Researcher: The target is ribosome maturation factor RimP from a Thermoleophilia bacterium.

Target sequence: MARHFDRERELHGRIAAALAPALPAIEVLEVELNDPQEKVTVFIDSPDGIGLEDCEAVTHAIRDTCPDFELEVSSPGIERPLRAPDHFREVIGEKVRMRQEGRHRASVVVVEAVDETSGVTVRPEGGESRVVPFEELVRCRLVVEDPFAAAAARKGGRA

Starting minibinder: MKKKERFEASIRIREEDFDDPELKKLFKKFFKALKEQKKEELIEVVKKLKEKGEPVTPRKTASFR

Predicted starting complex, target first:
Amino acid sequence: MARHFDRERELHGRIAAALAPALPAIEVLEVELNDPQEKVTVFIDSPDGIGLEDCEAVTHAIRDTCPDFELEVSSPGIERPLRAPDHFREVIGEKVRMRQEGRHRASVVVVEAVDETSGVTVRPEGGESRVVPFEELVRCRLVVEDPFAAAAARKGGRA
Amino acid sequence: MKKKERFEASIRIREEDFDDPELKKLFKKFFKALKEQKKEELIEVVKKLKEKGEPVTPRKTASFR
């Protein structure tokens, strides 16, 4: 049986291939496969931005590719998945939540540099910079502080 | 050194959501407000979406200083 990450990678390729003829401007950033819940989430982007019609078109275009799964389509943004060097170049100086192979938990790091050969250079808070090869990345997403959470903390700040 | 206030938000849209015309109206408002960077309109539509149980990712606004 294929391992979970191999199945996600294979599904990502099949979804991208299904979209290319009908929706060539849509980039598939990531595919999240949740086998226990039988759910697939597809993260998409486009140079002109994503709208509702794009999400609907993608859903229809990939329905037959994922016949036994519940489908979700996610616009990019705060939770934008980061996989390729160009994605990381767009977020140099930002915090990302990164899960690496061989680690149980994700860590929050600042992206400092990108090298297509060696990987992404990151710095944990209060720690040393390190290079993470792209092959070791299981999942990486941009971290964005919730302005509602900050405002709620201020409102709920009882002396 | 002024910094432009920009915010991003994402929304996960389930296949079944396309059958609900009220949700589709809200999704259209969400994408429009985000594209136009109209913060107050986006906040308002996100509240309505959350009341309907839609998972909306928080924006990145206050941390851009």

Modeller: All structures and binding outcomes here are computer predictions, not measurements.

Researcher: Do the swaps p.Ala9Tyr and p.Phe27Val make the binder bind better?

Modeller: No, predicted binding stays about the same, so the starting design remains the incumbent. Position 9, in the binder's first strand, only grazes the target either way, and Val27, in the second helix, still rests on target Leu52. The pose shifts and new contacts appear, including a hydrogen bond from binder Ser10 to target Ser74, without a net benefit.

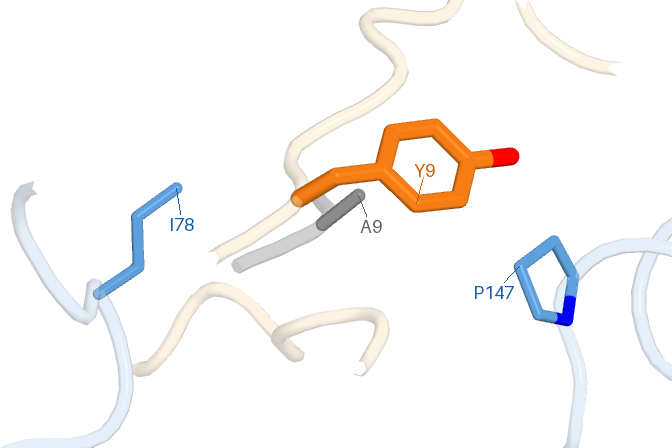
Close-up of p.Ala9Tyr with target Ile78 and Pro147, showing the old side chain in gray, the new one in orange and target residues in blue. In every panel, a dashed line is a polar contact in that particular model; the discussion ignores those that don't recur across predictions.

Researcher: Do p.Glu8Leu, p.Ile13Lys, p.Glu15Gln and p.Pro58Gly sacrifice binding strength?

Modeller: Yes, predicted strength falls sharply, and no reliable complex emerges. In the incumbent, first-strand Ile13 packs against target Cys55, and first-helix Glu15 forms a salt bridge with target Arg63. Adding a charge at the former and removing one at the latter could both hurt. Glu8 and Pro58 have more modest contacts, but the blame can't be divided.

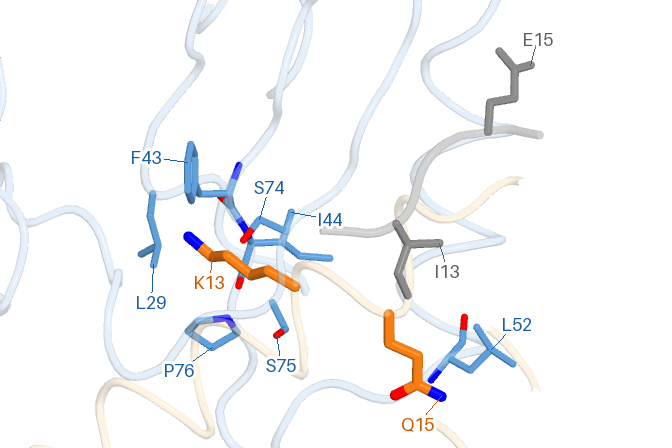
Close-up of p.Ile13Lys and p.Glu15Gln, laid onto the incumbent's pose, with target residues including Phe43, Leu52 and Ser75.

Researcher: Is the interaction likely to be reinforced by p.Ile11Ala, p.Ile13Thr, p.Phe18Asp and p.Lys24Arg?

Modeller: No, it is predicted to be badly undermined, with no dependable pose. The incumbent's Ile11 and Ile13 pair by backbone hydrogen bonds with target Ser75 and Val73, and alanine favors a strand less than isoleucine does. Binder Phe18, in the first helix, covers target Leu52, Cys55, Glu56 and Thr59. Aspartate would give up that packing and bring a negative charge toward Glu56, which makes it a plausible culprit.

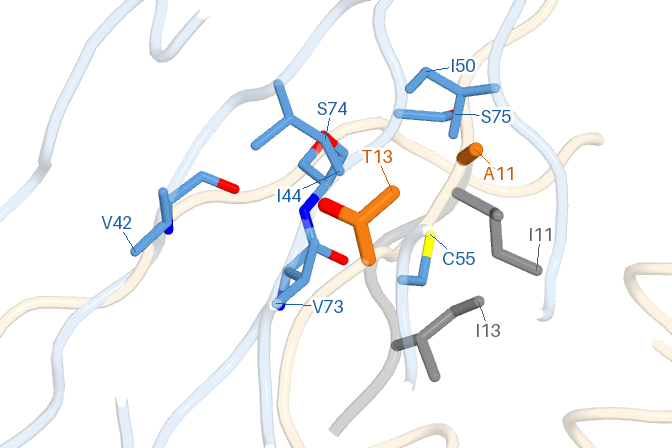
Close-up of p.Ile13Thr and p.Ile11Ala, laid onto the incumbent's pose, with target residues including Cys55, Val73 and Ser75.

Researcher: With p.Ile13Val and p.Arg14Asn, does the binder become less sticky?

Modeller: Yes, it is modelled as less sticky. Val13 keeps the backbone pairing and touches target Leu52 as well as Cys55. Asn14 still lies against target Glu72 and adds a hydrogen bond to Glu70. However, binder Glu15 stops packing on target Thr59 and Arg63, which may outweigh those additions.

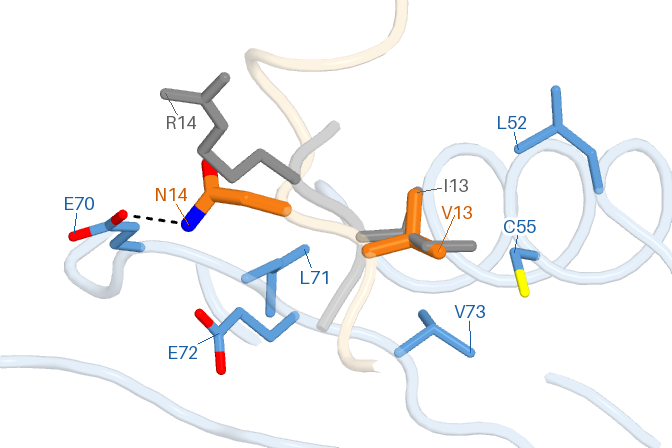
Close-up of p.Ile13Val and p.Arg14Asn with target Leu52, Cys55, Glu70 and Glu72.

Researcher: Is binding preserved with p.Arg14Tyr and p.Arg59Lys?

Modeller: No, predicted binding is greatly reduced, and the binder finds no convincing placement. Its Arg14 lies against target Glu72, so tyrosine removes a positive charge beside an acid. Arg59, in the second strand, packs on target Ile78 and Pro147, and lysine keeps its charge. These contacts don't readily explain so large a loss.

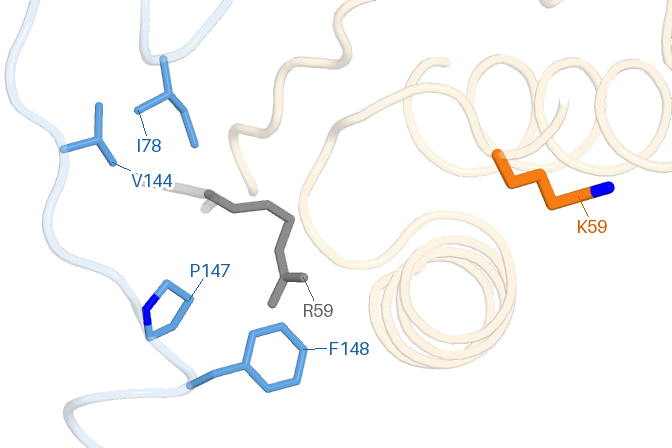
Close-up of p.Arg59Lys, laid onto the incumbent's pose, with target Ile78, Val144, Pro147 and Phe148.

Researcher: Could p.Arg12Phe, p.Glu15Met, p.Ile43Tyr and p.Arg59Phe cost the binder some grip?

Modeller: Yes, the predicted grip loosens a great deal. Phe12 still packs against the target's sheet, but arginine's salt bridges to Glu32, Glu72 and Glu79 are gone. Met15 likewise keeps its packing and loses the bridge to target Arg63. Tyr43, in the third helix, still meets target Phe148, while Phe59 makes only glancing contact. Hydrophobic bulk seems a poor substitute for charge pairing here.

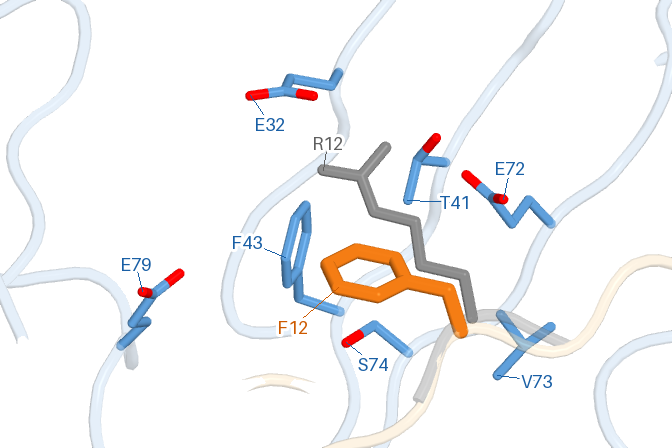
Close-up of p.Arg12Phe with target Glu32, Phe43, Glu72 and Glu79.

Researcher: Do p.Ser10Gln and p.Pro58Met make it bind better?

Modeller: Yes, predicted binding goes up, and this becomes the incumbent. Binder Ser10 only skims the target, whereas the longer Gln10 hydrogen-bonds to Ser74 and the backbone of Ser75. Met58, like the proline, hardly touches the target, and a few packing contacts elsewhere disappear. Glutamine's reach is the likelier explanation, though the swaps aren't tested separately.

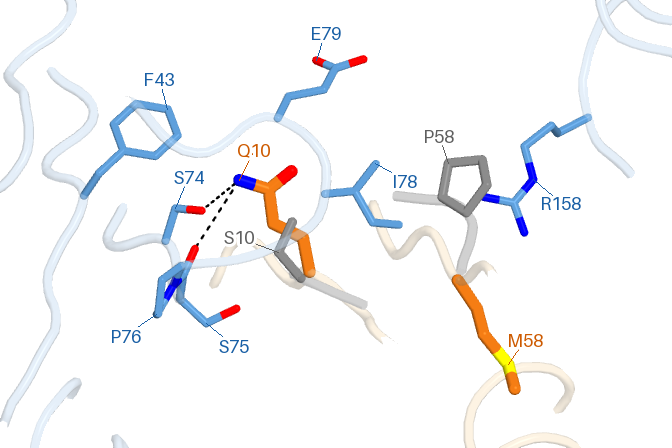
Close-up of p.Ser10Gln and p.Pro58Met with target Ser74, Ser75 and Ile78.

Researcher: Do p.Lys24Arg and p.Arg59Gln sacrifice strength?

Modeller: No, predicted strength is preserved, and with no clear gain the incumbent stays. In the second helix, Arg24 does what lysine does, packing on target Leu52 and forming a salt bridge with Glu56. Gln59 keeps the contact with target Ile78 and adds Val144, so a charge there appears dispensable.

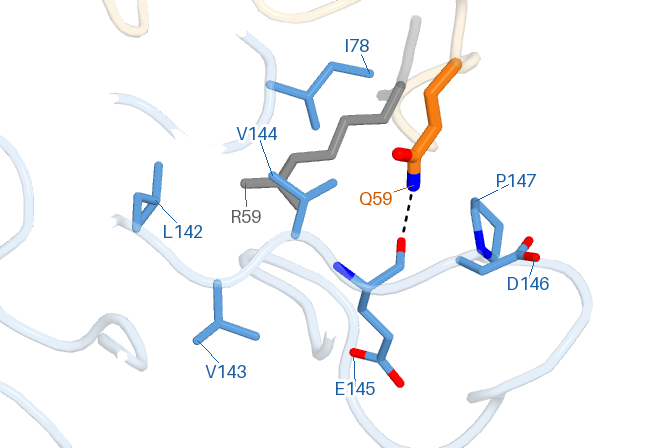
Close-up of p.Arg59Gln with target Ile78, Val144 and Pro147.

Researcher: Are p.Ile13Phe and p.Phe18Tyr likely to reinforce the interaction?

Modeller: No, the prediction is that they seriously undermine it. Phe13 reaches target Leu52 in addition to Cys55, and Tyr18 adds hydrogen bonds to target Thr59 and the Cys55 backbone. Yet binder Glu15 loses its backbone bond to target Leu71. The bulkier pair may push the end of the strand pairing apart, so added contacts needn't mean a better fit.

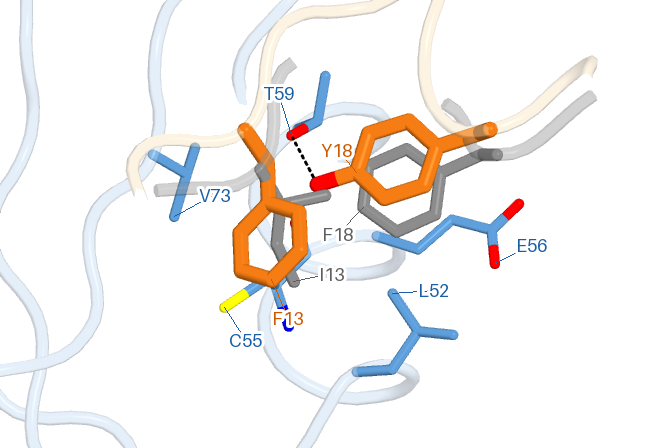
Close-up of p.Phe18Tyr and p.Ile13Phe with target Leu52, Cys55, Thr59 and Val73.

Researcher: Do p.Glu8Asp and p.Phe31His leave the binder less sticky?

Modeller: Yes, far less sticky in the prediction, with no trustworthy pose. The incumbent's Glu8 merely brushes the target, but Phe31, in the second helix, sits against target Ile50, Gly51 and Leu52. That nonpolar patch probably suits phenylalanine better than the smaller, more polar histidine.

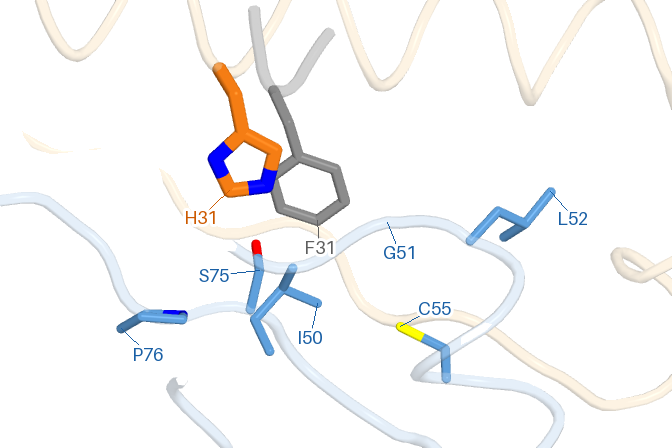
Close-up of p.Phe31His with target Ile50, Gly51 and Leu52.

Researcher: Is binding preserved with p.Arg12Gln, p.Glu15Tyr, p.Phe27Leu and p.Phe31Tyr?

Modeller: No, it is predicted to drop steeply, and no clear binding mode is found. The binder gives up the charges that pair Arg12 with target Glu32 and Glu72, and Glu15 with target Arg63. Both phenylalanines against target Leu52 change too, so several likely anchors are disturbed together.

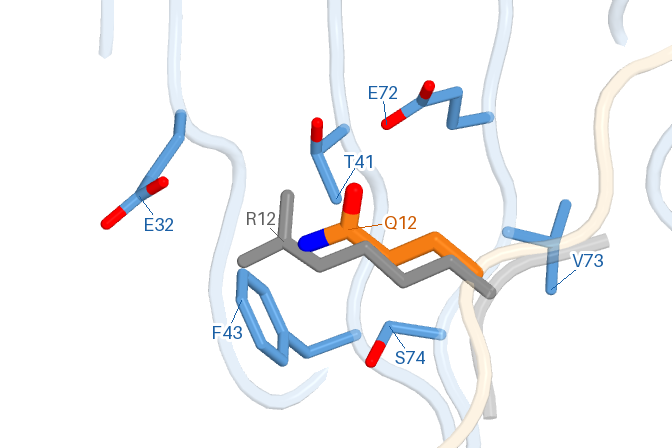
Close-up of p.Arg12Gln with target Glu32, Phe43 and Glu72.

Researcher: Could p.Ala9Gly, p.Arg14Glu, p.Glu15Gln and p.Arg59Asn cost some grip?

Modeller: Yes, the modelled grip is much looser. Gln15 keeps its packing and backbone bond but has no salt bridge to target Arg63. Glu14 gains a bridge to target Lys39, yet sits close to the like-charged Glu72. Asn59 still packs on target Ile78, and Gly9 stays marginal, though glycine may loosen the strand. The charge changes are plausible causes.

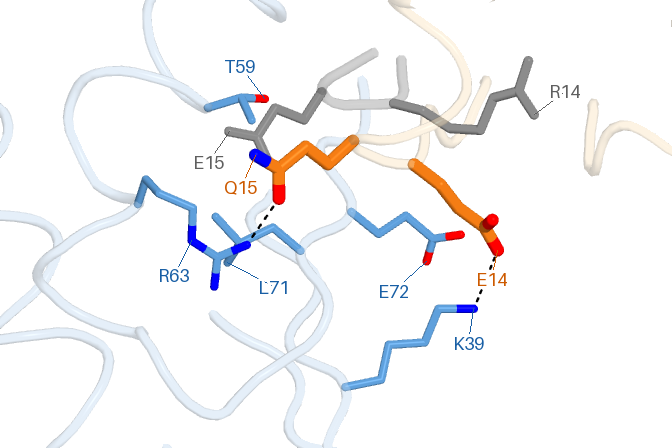
Close-up of p.Glu15Gln and p.Arg14Glu with target Lys39, Arg63 and Glu72.

Researcher: Do p.Gln10Tyr and p.Phe31Ser improve binding?

Modeller: No, predicted binding is far worse, and the complex can't be placed with confidence. Tyrosine replaces the amide that bonds to target Ser74 and Ser75, and serine is too small to cover target Ile50 and Leu52 as Phe31 does. Either could be costly.

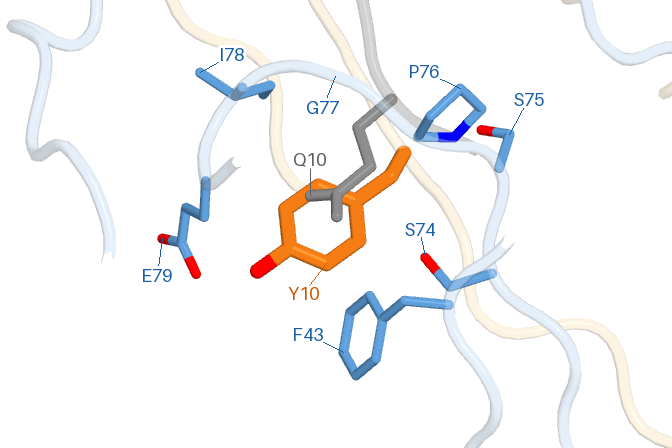
Close-up of p.Gln10Tyr with target Ser74, Ser75 and Gly77.

Researcher: Do p.Pro55Lys, p.Val56Ala, p.Thr57Val and p.Thr61Val sacrifice strength?

Modeller: No, predicted strength improves, and these swaps join the incumbent. In the binder's second strand, Val57 packs on target Ile78, which threonine only grazes. Replacing a hydroxyl with a methyl suits that hydrophobic neighbor. Ala56 and the loop residue Val61 make no lasting target contact, and Lys55 comes near the like-charged target Lys39. Val57 offers the most visible explanation, but the others could act through the binder's fold.

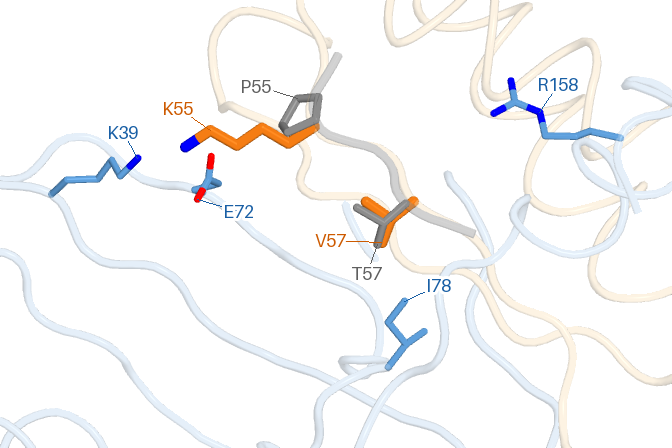
Close-up of p.Thr57Val and p.Pro55Lys with target Lys39 and Ile78.

Researcher: Is the interaction likely to be reinforced by p.Gln10Thr, p.Ile11Tyr, p.Arg12Thr and p.Phe27Met?

Modeller: No, it is expected to be much weaker. Thr12 hydrogen-bonds to target Ser74 but loses arginine's bridges to Glu32 and Glu72 and its packing on Phe43. Thr10 trades a bond to target Ser74 for one to the Ile78 backbone. Tyr11 still pairs with target Ser75, and Met27 still meets Leu52. The new hydrogen bonds apparently can't replace what is lost.

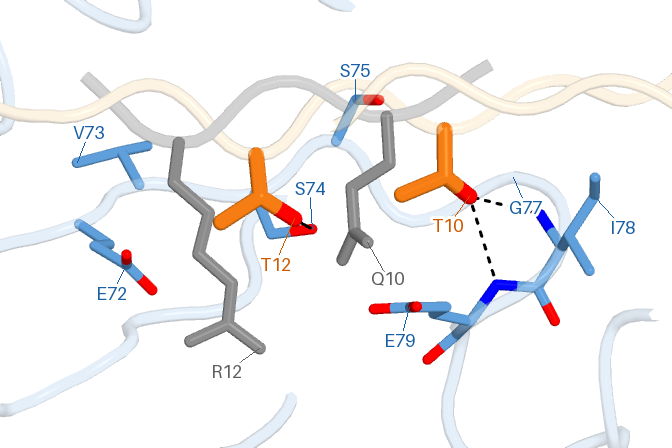
Close-up of p.Arg12Thr and p.Gln10Thr with target Glu72, Ser74 and Ile78.

Researcher: With p.Arg12Ile, p.Phe18Arg, p.Lys24Tyr and p.Lys28Phe, is the binder less sticky?

Modeller: Yes, it is predicted to be much less sticky. Ile12 can't form salt bridges, and Arg18 leaves the target helix that phenylalanine covers. Tyr24 turns the bridge with target Glu56 into a hydrogen bond, while Phe28 has less contact with target Leu52 than lysine does. Both charge pairing and packing suffer.

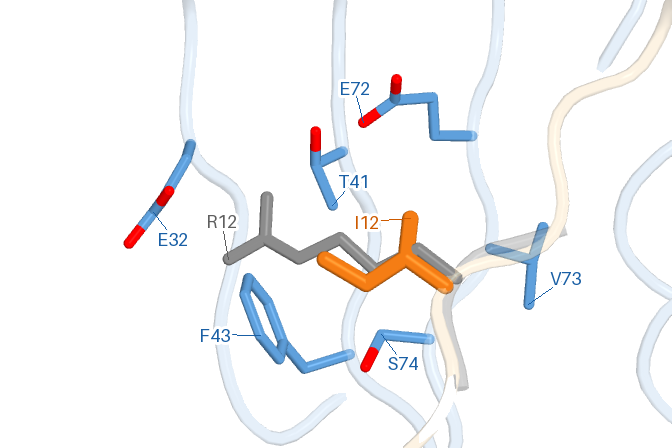
Close-up of p.Arg12Ile with target Glu32, Phe43 and Glu72.

Researcher: Is binding preserved with p.Arg12Pro, p.Phe27Ile, p.Phe31Asp and p.Val57Met?

Modeller: No, predicted binding is heavily reduced. Pro12 loses the salt bridges, and neighboring Ile11 loses its backbone bonds to target Ser74 and Ser75, consistent with proline distorting the strand. Asp31 bonds to the backbone of target Leu52 but no longer packs on that residue or Ile50. Ile27 and Met57 keep their respective contacts with target Leu52 and Ile78.

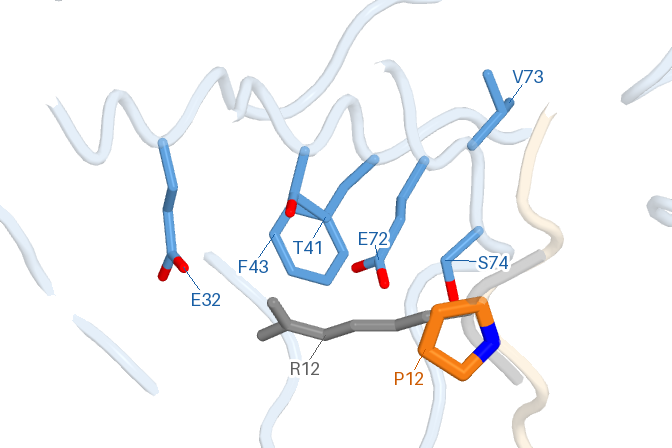
Close-up of p.Arg12Pro with target Glu32, Glu72 and Ser74.

Researcher: Which design comes out best overall?

Modeller: The incumbent, carrying p.Ser10Gln, p.Pro55Lys, p.Val56Ala, p.Thr57Val, p.Pro58Met and p.Thr61Val. It is predicted to bind far better than the starting design, with a confidently modelled interface in which Met58 now packs on target Phe148.

Final sequence: MKKKERFEAQIRIREEDFDDPELKKLFKKFFKALKEQKKEELIEVVKKLKEKGEKAVMRKVASFR

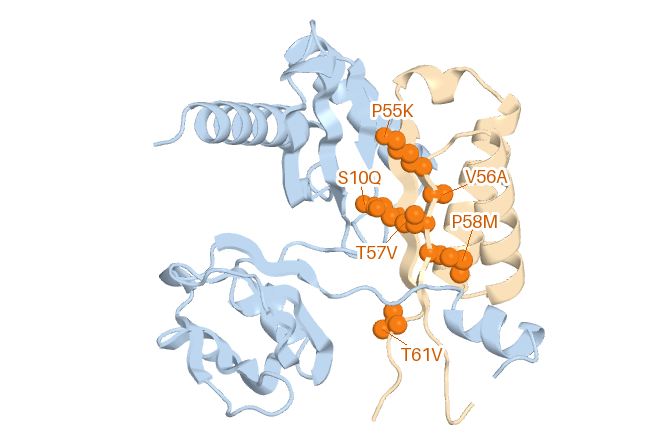
The whole final complex, with the target in pale blue, the binder in pale orange and side chains that differ from the start as orange spheres.

Researcher: What does this target want from a binder?

Modeller: The predictions favor an unbroken backbone pairing, from binder Ile11, Ile13 and Glu15 to target Ser75, Val73 and Leu71. Along it, they favor glutamine at 10 to reach target Ser74, arginine at 12 for Glu32 and Glu72, and glutamate at 15 for Arg63.

They also favor hydrophobic cover from target Ile50 to Thr59, with isoleucine at binder position 13 and phenylalanine at 18 and 31. A positive side chain at 24 suits target Glu56, and valine at 57 suits Ile78. Positions 9, 27 and 59 tolerate at least some change.

They argue against removing the charges at 12 and 15, putting proline in the pairing strand, resizing Ile13, or making 18 and 31 more polar. Because the swaps come in groups, these preferences are inferred from recurring patterns, and no single swap's effect is established.